# Minibinder substitutions against a DUF2267 protein

The target was a DUF2267 domain-containing protein from Chloroflexota, or possibly one domain of it. The site lay across several β-strands and an adjoining loop at the C-terminus.

Target sequence: MAEHPFNFEQIRHQAQENALAYLLASVVYFKEQGHSPHQFIAGLGNILAPGWKELKNHGAEVVMDTLALHIVSLGGTLVAKVGDDALAFATFAHLPPSDVLKSFGLTRNEADAIWDIFKPIATSLKLWYTWSREQDEVTFKLSRTRLLAE

Starting binder, 64 residues: MKVDFDGLSPSQRNMMYLVVRDDKEVDEHAVEIAIKFAEQRLKNNPSARQMLEDLKKLREELKK

In silico complex, binder last:
Amino acid sequence: MAEHPFNFEQIRHQAQENALAYLLASVVYFKEQGHSPHQFIAGLGNILAPGWKELKNHGAEVVMDTLALHIVSLGGTLVAKVGDDALAFATFAHLPPSDVLKSFGLTRNEADAIWDIFKPIATSLKLWYTWSREQDEVTFKLSRTRLLAE
Amino acid sequence: MKVDFDGLSPSQRNMMYLVVRDDKEVDEHAVEIAIKFAEQRLKNNPSARQMLEDLKKLREELKK
Repeated sequence: MAEHPFNFEQIRHQAQENALAYLLASVVYFKEQGHSPHQFIAGLGNILAPGWKELKNHGAEVVMDTLALHIVSLGGTLVAKVGDDALAFATFAHLPPSDVLKSFGLTRNEADAIWDIFKPIATSLKLWYTWSREQDEVTFKLSRTRLLAE
Repeated sequence: MKVDFDGLSPSQRNMMYLVVRDDKEVDEHAVEIAIKFAEQRLKNNPSARQMLEDLKKLREELKK
């Protein structure tokens, strides 16, 4: 077995940073190509949706648990999460960090396109999905009933 | 209950987006879940107090 100088925490932390960086780099790339980052990030969600098929027939809270794991894995701080089969809310803070946004030359509004990745995933599970930002917090909503769109 | 978004404060609009369906009717179940959500947020975020107060008022209006 090949040896390396990295322990589990180093690898975990680097994986978190890589995942966020690669996703934000995709936003920069789409913007530079003259494409809508929102639309193209949602396209990535369509590609990922089959990987969530085991959650078919589960309620909004169960799907939100998986979504929350993804957000925490990107470095988000869980502020609140509640729900049941019909409806679930979750709020996260500190994502993306301001210094990371600056290093990519992205505004927070531009970087928030990354949350559209979950829309086709939710649709494939027959859930309505919205997200919204209020200062440093992003709130996610999953629902069996059709949601009011902004 | 139908909601008229004209005249709502920014805080009230944020609350309504949590609890209102696309037909602009308040979802009673959503109000109960949103209250629990606001209570959880309030433990570490005092800015949630306004939303919690407004949600409780909305819940009382729905009991009429």

All structures and outcomes here were computed, and no affinity was measured.

In the starting model, the binder's helix 2 lay over target Ala80, Val82, Leu87 and Phe89, flanked by the acidic Asp84 and Glu137. Helix 1 and the following loop reached target Lys141, Arg146 and Leu148. Substitutions are always in the binder. Each variant was made from, and compared with, the best design so far, called the reference.

## Ile33Lys

The Ile33Lys substitution greatly reduced predicted affinity for the target. Ile33, in helix 2, had rested against target Leu87 and Phe89, and the lysine variant could not be placed reliably. A charge on this nonpolar patch probably gave up water without finding a partner.

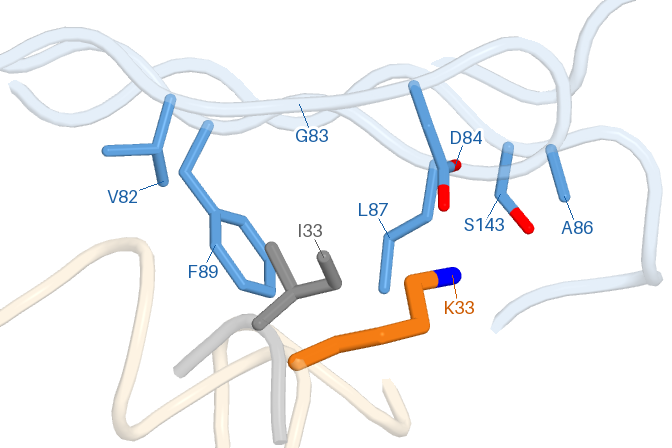
Ile33Lys overlaid on the earlier pose near target Leu87 and Phe89, with the old side chain gray, the new one orange and target residues blue. Dashes in these pictures mark polar contacts in a single prediction; the text goes by what most predictions agree on, which may be fewer bonds.

## Lys36Phe and Arg41Trp

The expectation was that Lys36Phe with Arg41Trp would weaken binding severely. In helix 2, Lys36 had only grazed target Val82, while Arg41 formed a salt bridge with target Glu137. Tryptophan cannot replace that charge pairing, but with no dependable model of the complex, neither substitution could be singled out.

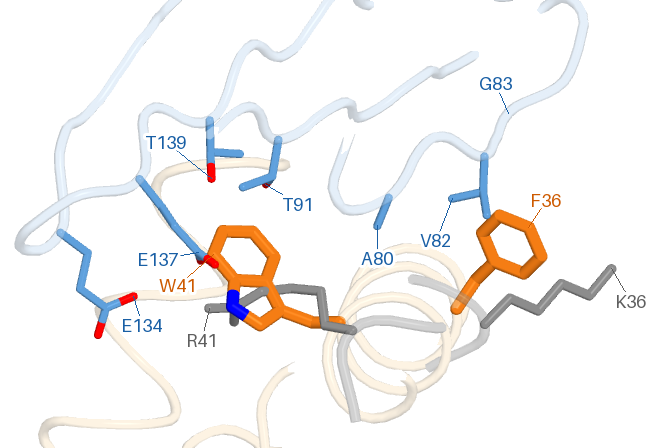
Lys36Phe and Arg41Trp overlaid on the earlier pose near target Val82 and Glu137.

## Val20Ala and Arg41Ala

With Val20Ala and Arg41Ala, the target was predicted to be held more weakly. Trimming both side chains plausibly cost loop residue Val20 its packing on target Leu148, as well as removing the bridge to target Glu137. The variant's position on the target was uncertain.

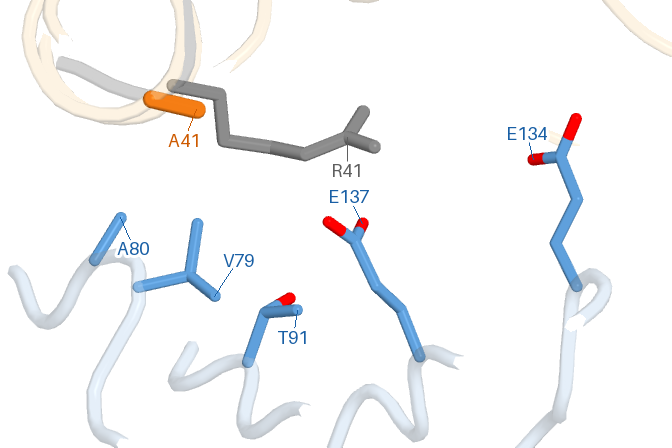
Arg41Ala near target Glu134 and Glu137.

## Ala34Glu

Ala34Glu came next, and modelled affinity worsened sharply. Ala34 had sat against target Phe89, and no clear binding mode emerged with glutamate. A larger, charged side chain probably fitted poorly beside the aromatic ring.

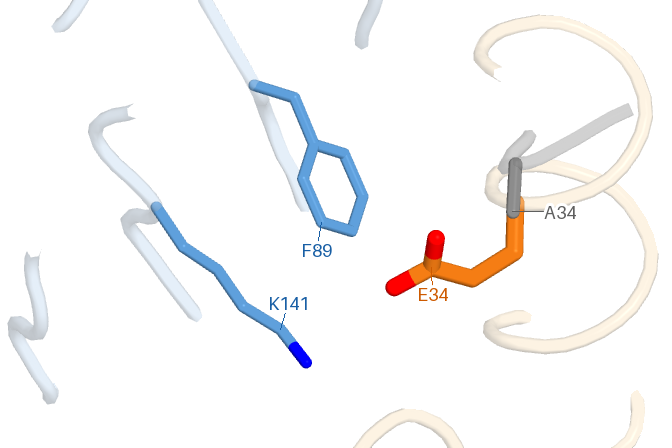
Ala34Glu near target Phe89 and Lys141.

## Asn14Gly

Asn14Gly gave about as tight a predicted binder as the reference. Glycine in helix 1 lost the hydrogen bond to target Glu134. Binder Tyr17 left target Leu148 and gained hydrogen bonds to Thr130 and Trp131, while binder Asp22 lost its backbone bond to target Arg146. These shifts may have cancelled out, and the reference was retained.

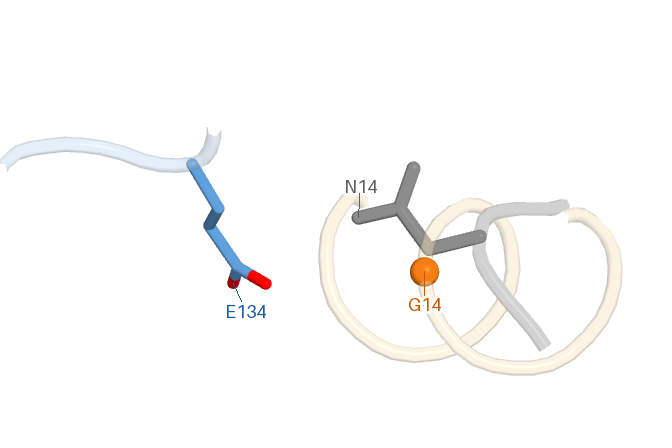
Asn14Gly near target Glu134.

## His29Phe

His29Phe came out far behind the reference in the prediction. His29, in helix 2, had touched and hydrogen-bonded to target Asp84, and the variant found no settled orientation. Phenylalanine keeps a ring but offers a carboxylate no donor, which likely explains the loss.

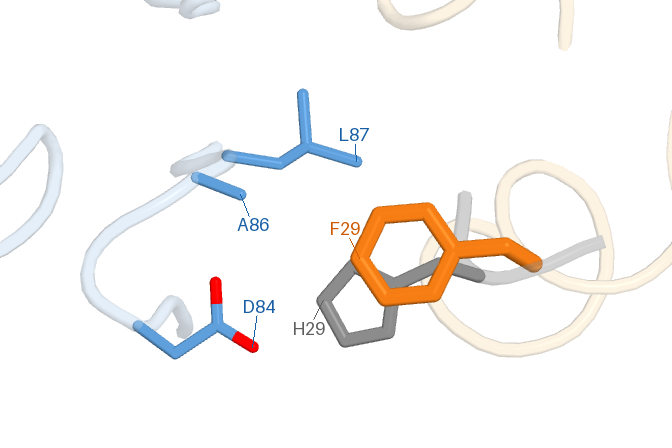
His29Phe overlaid on the earlier pose near target Asp84.

## Leu18Ile and Gln40Glu

The Leu18Ile and Gln40Glu substitutions together reduced predicted affinity. Leu18, in helix 1, had contacted target Phe89. Gln40, in helix 2, had lain over target Ala80 and Val82 and hydrogen-bonded to the Lys81 backbone. No reliable complex emerged, but isoleucine's branching or glutamate's lack of a donor could have been responsible.

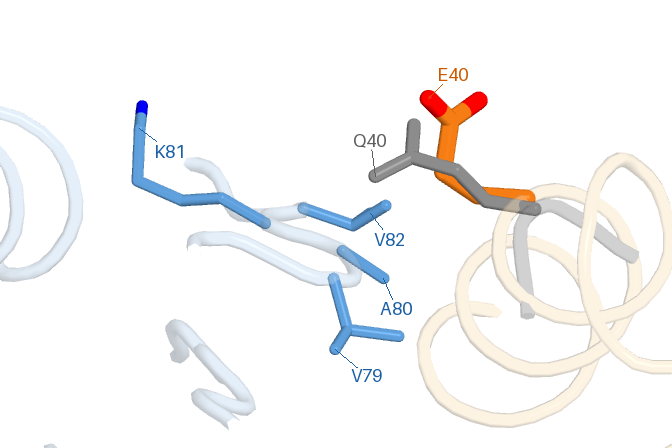
Gln40Glu near target Ala80, Lys81 and Val82.

## Tyr17Leu and Ile33Phe

Tyr17Leu with Ile33Phe was expected to weaken binding greatly. Tyr17, in helix 1, had lain against target Leu148 and Glu150, with a backbone hydrogen bond to Lys141. Leucine offered less surface there, while phenylalanine at 33 may have crowded target Leu87 and Phe89. The model was too uncertain to separate these effects.

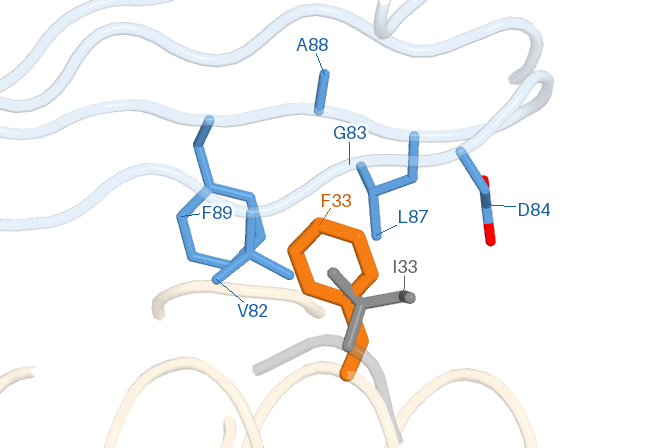
Ile33Phe near target Leu87 and Phe89.

## Asp22Asn and Ala34Ile

Had Asp22Asn and Ala34Ile been adopted, the predicted hold on the target would have been much weaker. Loop residue Asp22 had engaged target Arg146 through both a backbone hydrogen bond and a salt bridge. Asparagine removed the charge, and isoleucine added bulk beside target Phe89. Either might explain why the variant lacked a well-defined placement.

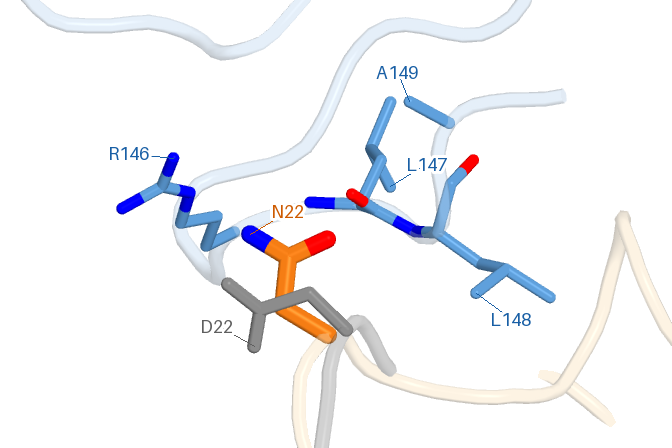
Asp22Asn overlaid on the earlier pose near target Arg146.

## Lys36Glu and Gln40Trp

For Lys36Glu with Gln40Trp, computed affinity worsened greatly. The pair reversed a charge near target Val82 and put a bulky ring where glutamine had bonded to the target's Lys81 backbone. Both were plausible costs, but the docking was too doubtful to show either.

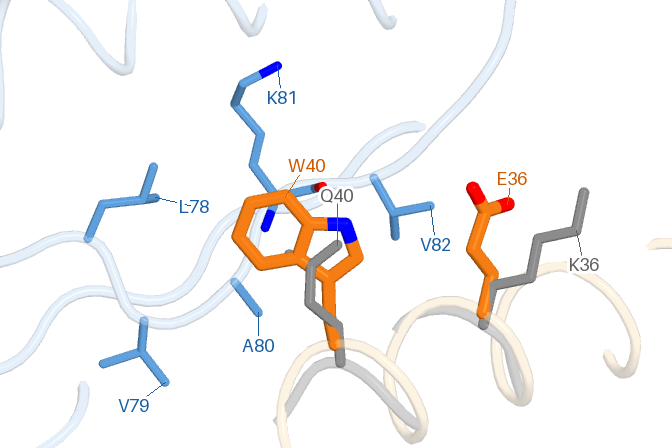
Lys36Glu and Gln40Trp near target Ala80, Lys81 and Val82.

## Tyr17Trp and Lys36Leu

Tyr17Trp with Lys36Leu gave a much tighter predicted binder than the reference. Tryptophan kept the backbone bond to target Lys141 and the contact with Glu150, and its larger ring spread over Thr130, Trp131, Ser132, Thr139 and Lys141. Leu36, like lysine, only skimmed target Val82, and binder Arg41 gained contact with target Val79. The contacts pointed toward Trp17, although its share was not isolated. This variant became the reference.

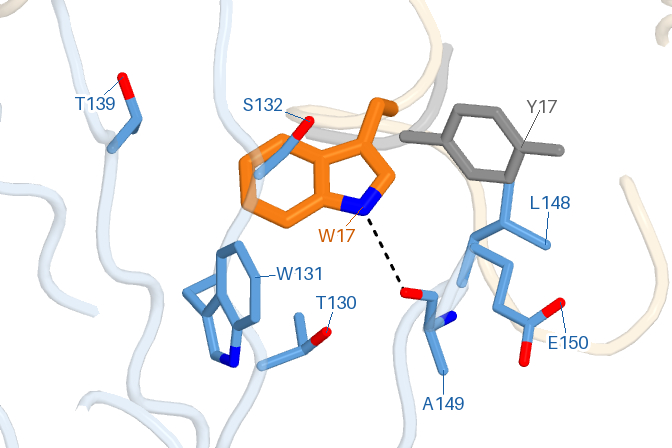
Tyr17Trp near target Thr130, Trp131, Ser132 and Thr139.

## Trp17Thr

Trp17Thr fell far behind the reference in predicted binding. Threonine lost the packing across the target's strands and the backbone bond to Lys141, leaving only glancing contact with Lys141, Leu148 and Glu150. This broad surface appeared to need a large side chain.

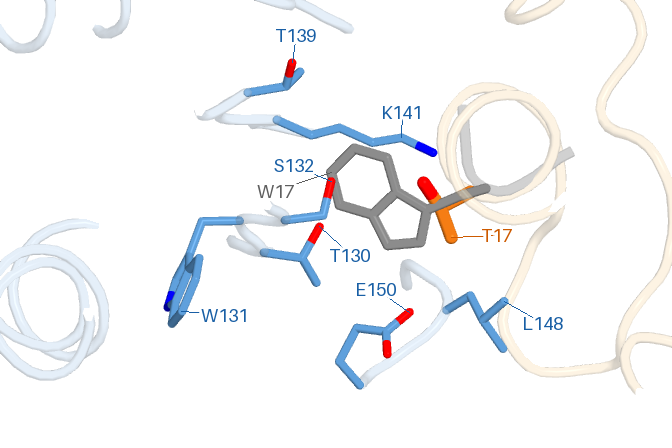
Trp17Thr near target Thr130, Trp131, Lys141 and Glu150.

## Phe37His

The Phe37His substitution enhanced predicted affinity. In helix 2, histidine kept phenylalanine's contacts with target Ala80 and Phe89, gave up Val82, Ala90 and Thr139, and hydrogen-bonded to Thr91. Binder Ile33 and Leu36 now packed against target Val82, and binder His29 against target Leu87. A smaller, polar ring may have satisfied the threonine hydroxyl while letting the helix settle. His37 was carried forward.

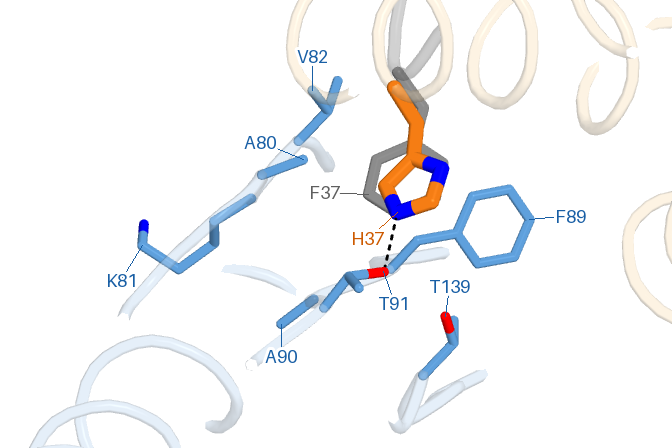
Phe37His near target Ala80, Phe89 and Thr91.

## Arg21Gly

Arg21Gly was expected to leave binding about unchanged. Loop residue Arg21 had lain against target Thr145 and Leu147, whereas glycine just brushed Arg146 and Leu148. Among other shifts, binder Trp17 and Val20 lost hydrogen bonds to the target's loop, while binder Lys24 reached target Leu148 and binder Leu18 bonded to target Lys141. The arginine seemed dispensable, but the reference stayed.

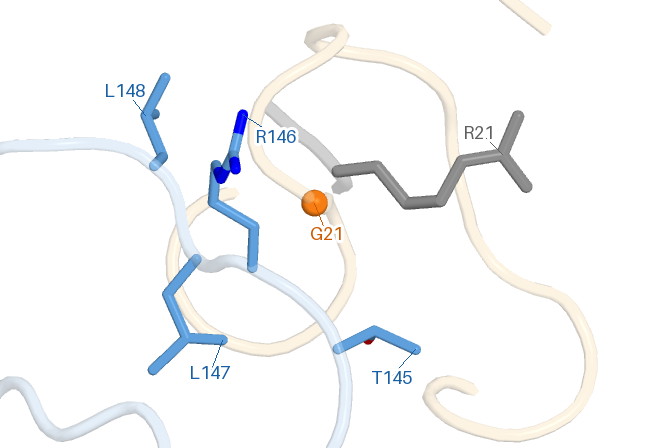
Arg21Gly near target Thr145 and Leu147.

## Ile33Val and Asn44Arg

With Ile33Val and Asn44Arg, the model had the target held more weakly. Valine still met target Val82, Leu87 and Phe89, and arginine at the end of helix 2 added contact with target Val79. However, binder Trp17, Val20 and Arg21 lost interactions with the target's loop. The local contacts did not explain the decline.

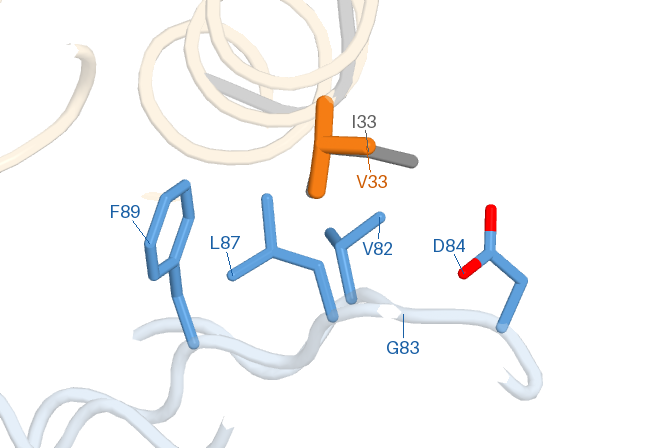
Ile33Val near target Val82, Leu87 and Phe89.

## Phe5Tyr and Arg21Ala

Phe5Tyr and Arg21Ala followed, and predicted affinity worsened. Loop residue Phe5 had packed against target Leu148, which tyrosine scarcely reached. Alanine gave up target Thr145 and Leu147, and binder Trp17 lost its bond to the target's Ala149 backbone. Because glycine had been tolerated at 21, the tyrosine was the likelier cause, though it was not tried alone.

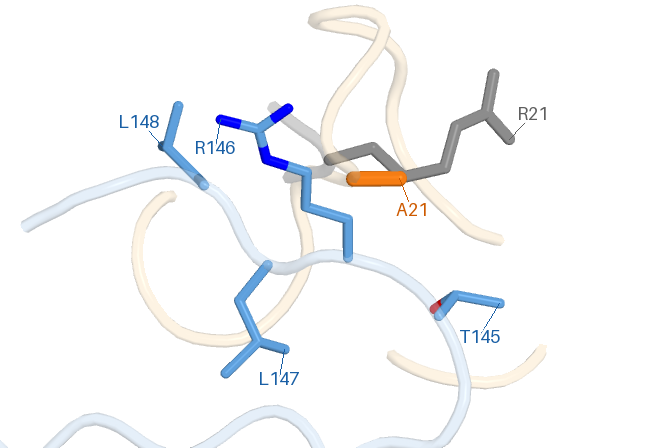
Arg21Ala near target Thr145 and Leu147.

## Leu36Trp and Arg41Asp

Leu36Trp with Arg41Asp gave a much looser predicted binder, without a trustworthy bound structure. In the reference, Arg41 touched target Val79 and bridged both Glu134 and Glu137, which would probably repel aspartate. Tryptophan may also have been too large where leucine met target Val82.

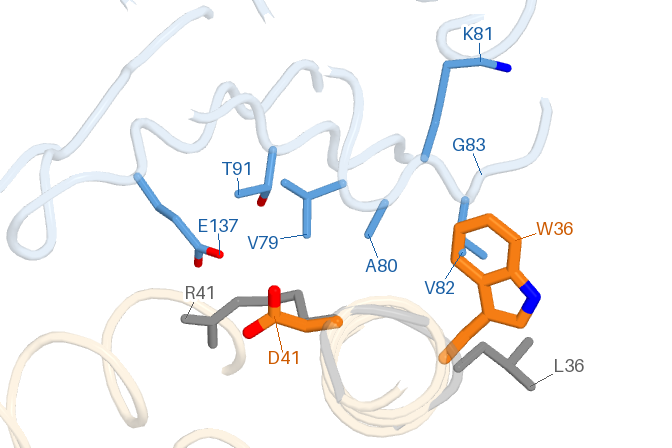
Leu36Trp and Arg41Asp overlaid on the earlier pose near target Val82 and Glu137.

## Asp22Pro and Arg41Glu

Asp22Pro with Arg41Glu finished far behind the reference in the prediction. Proline lacks both the charge and the backbone NH with which to engage target Arg146, and glutamate brought a like charge toward target Glu134 and Glu137. The binding mode was unresolved, and either change could have been enough.

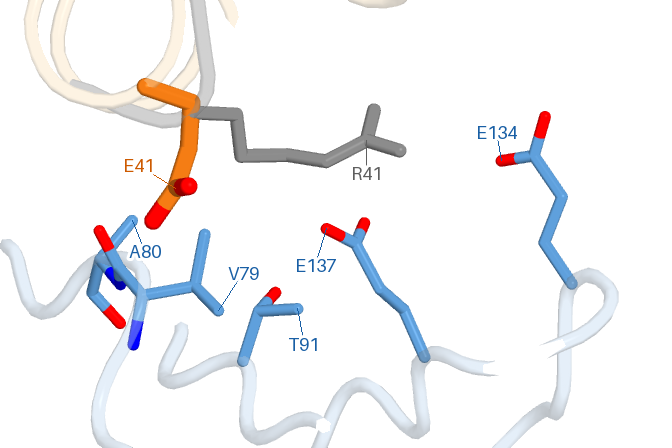
Arg41Glu overlaid on the earlier pose near target Glu134 and Glu137.

## Leu18Met and Leu36Arg

The Leu18Met and Leu36Arg substitutions together enhanced predicted affinity. Each kept its partner, target Phe89 and Val82 respectively. Binder Trp17 gained a hydrogen bond to target Thr130 and binder His37 gained contact with target Val82, while binder His29 left target Leu87. Flexible side chains may have eased the fit, but neither could be credited alone. Both were kept.

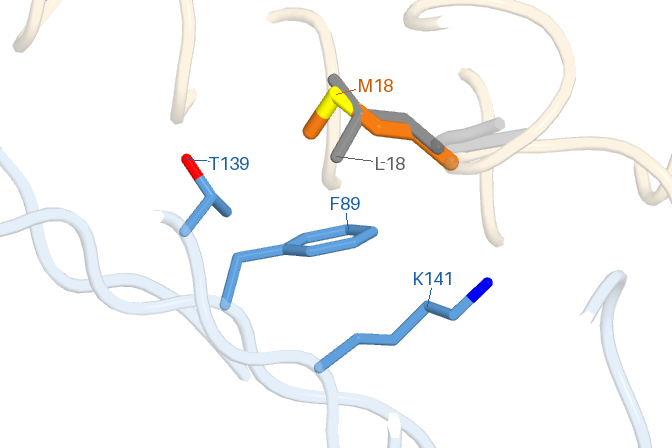
Leu18Met near target Phe89, Thr139 and Lys141.

## The resulting design

The best design overall carried Tyr17Trp, Leu18Met, Lys36Arg and Phe37His. It was predicted to bind far better than the starting binder, with a confidently modelled interface.

Final sequence: MKVDFDGLSPSQRNMMWMVVRDDKEVDEHAVEIAIRHAEQRLKNNPSARQMLEDLKKLREELKK

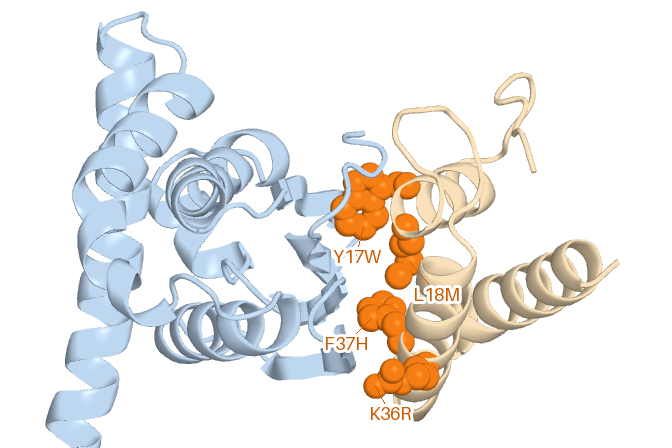
The final complex, with the target pale blue, the binder pale orange and side chains that differ from the start as orange spheres.

## What this target wants from a binder

The predictions favored a large aromatic residue at binder position 17, with tryptophan covering target Thr130 to Ser132, Thr139 and Lys141. Around target Phe89 they favored isoleucine at 33, alanine at 34 and methionine or leucine at 18. Polar rings suited the neighboring sites, with His37 bonding to target Thr91 and His29 to target Asp84.

Evidence from paired substitutions was less direct, but supported keeping Arg41 opposite target Glu134 and Glu137, Asp22 opposite Arg146, Gln40 beside the Lys81 backbone, and Phe5 and Val20 against Leu148. Binder positions 14 and 21 tolerated glycine, and 36 accommodated lysine, leucine or arginine.

The clearest things to avoid were lysine at 33, glutamate at 34, phenylalanine at 29 and a small side chain at 17. Every variant with an acid at 41, or an aromatic residue at 36 or 40, was also predicted to bind much more weakly, though always alongside a second change.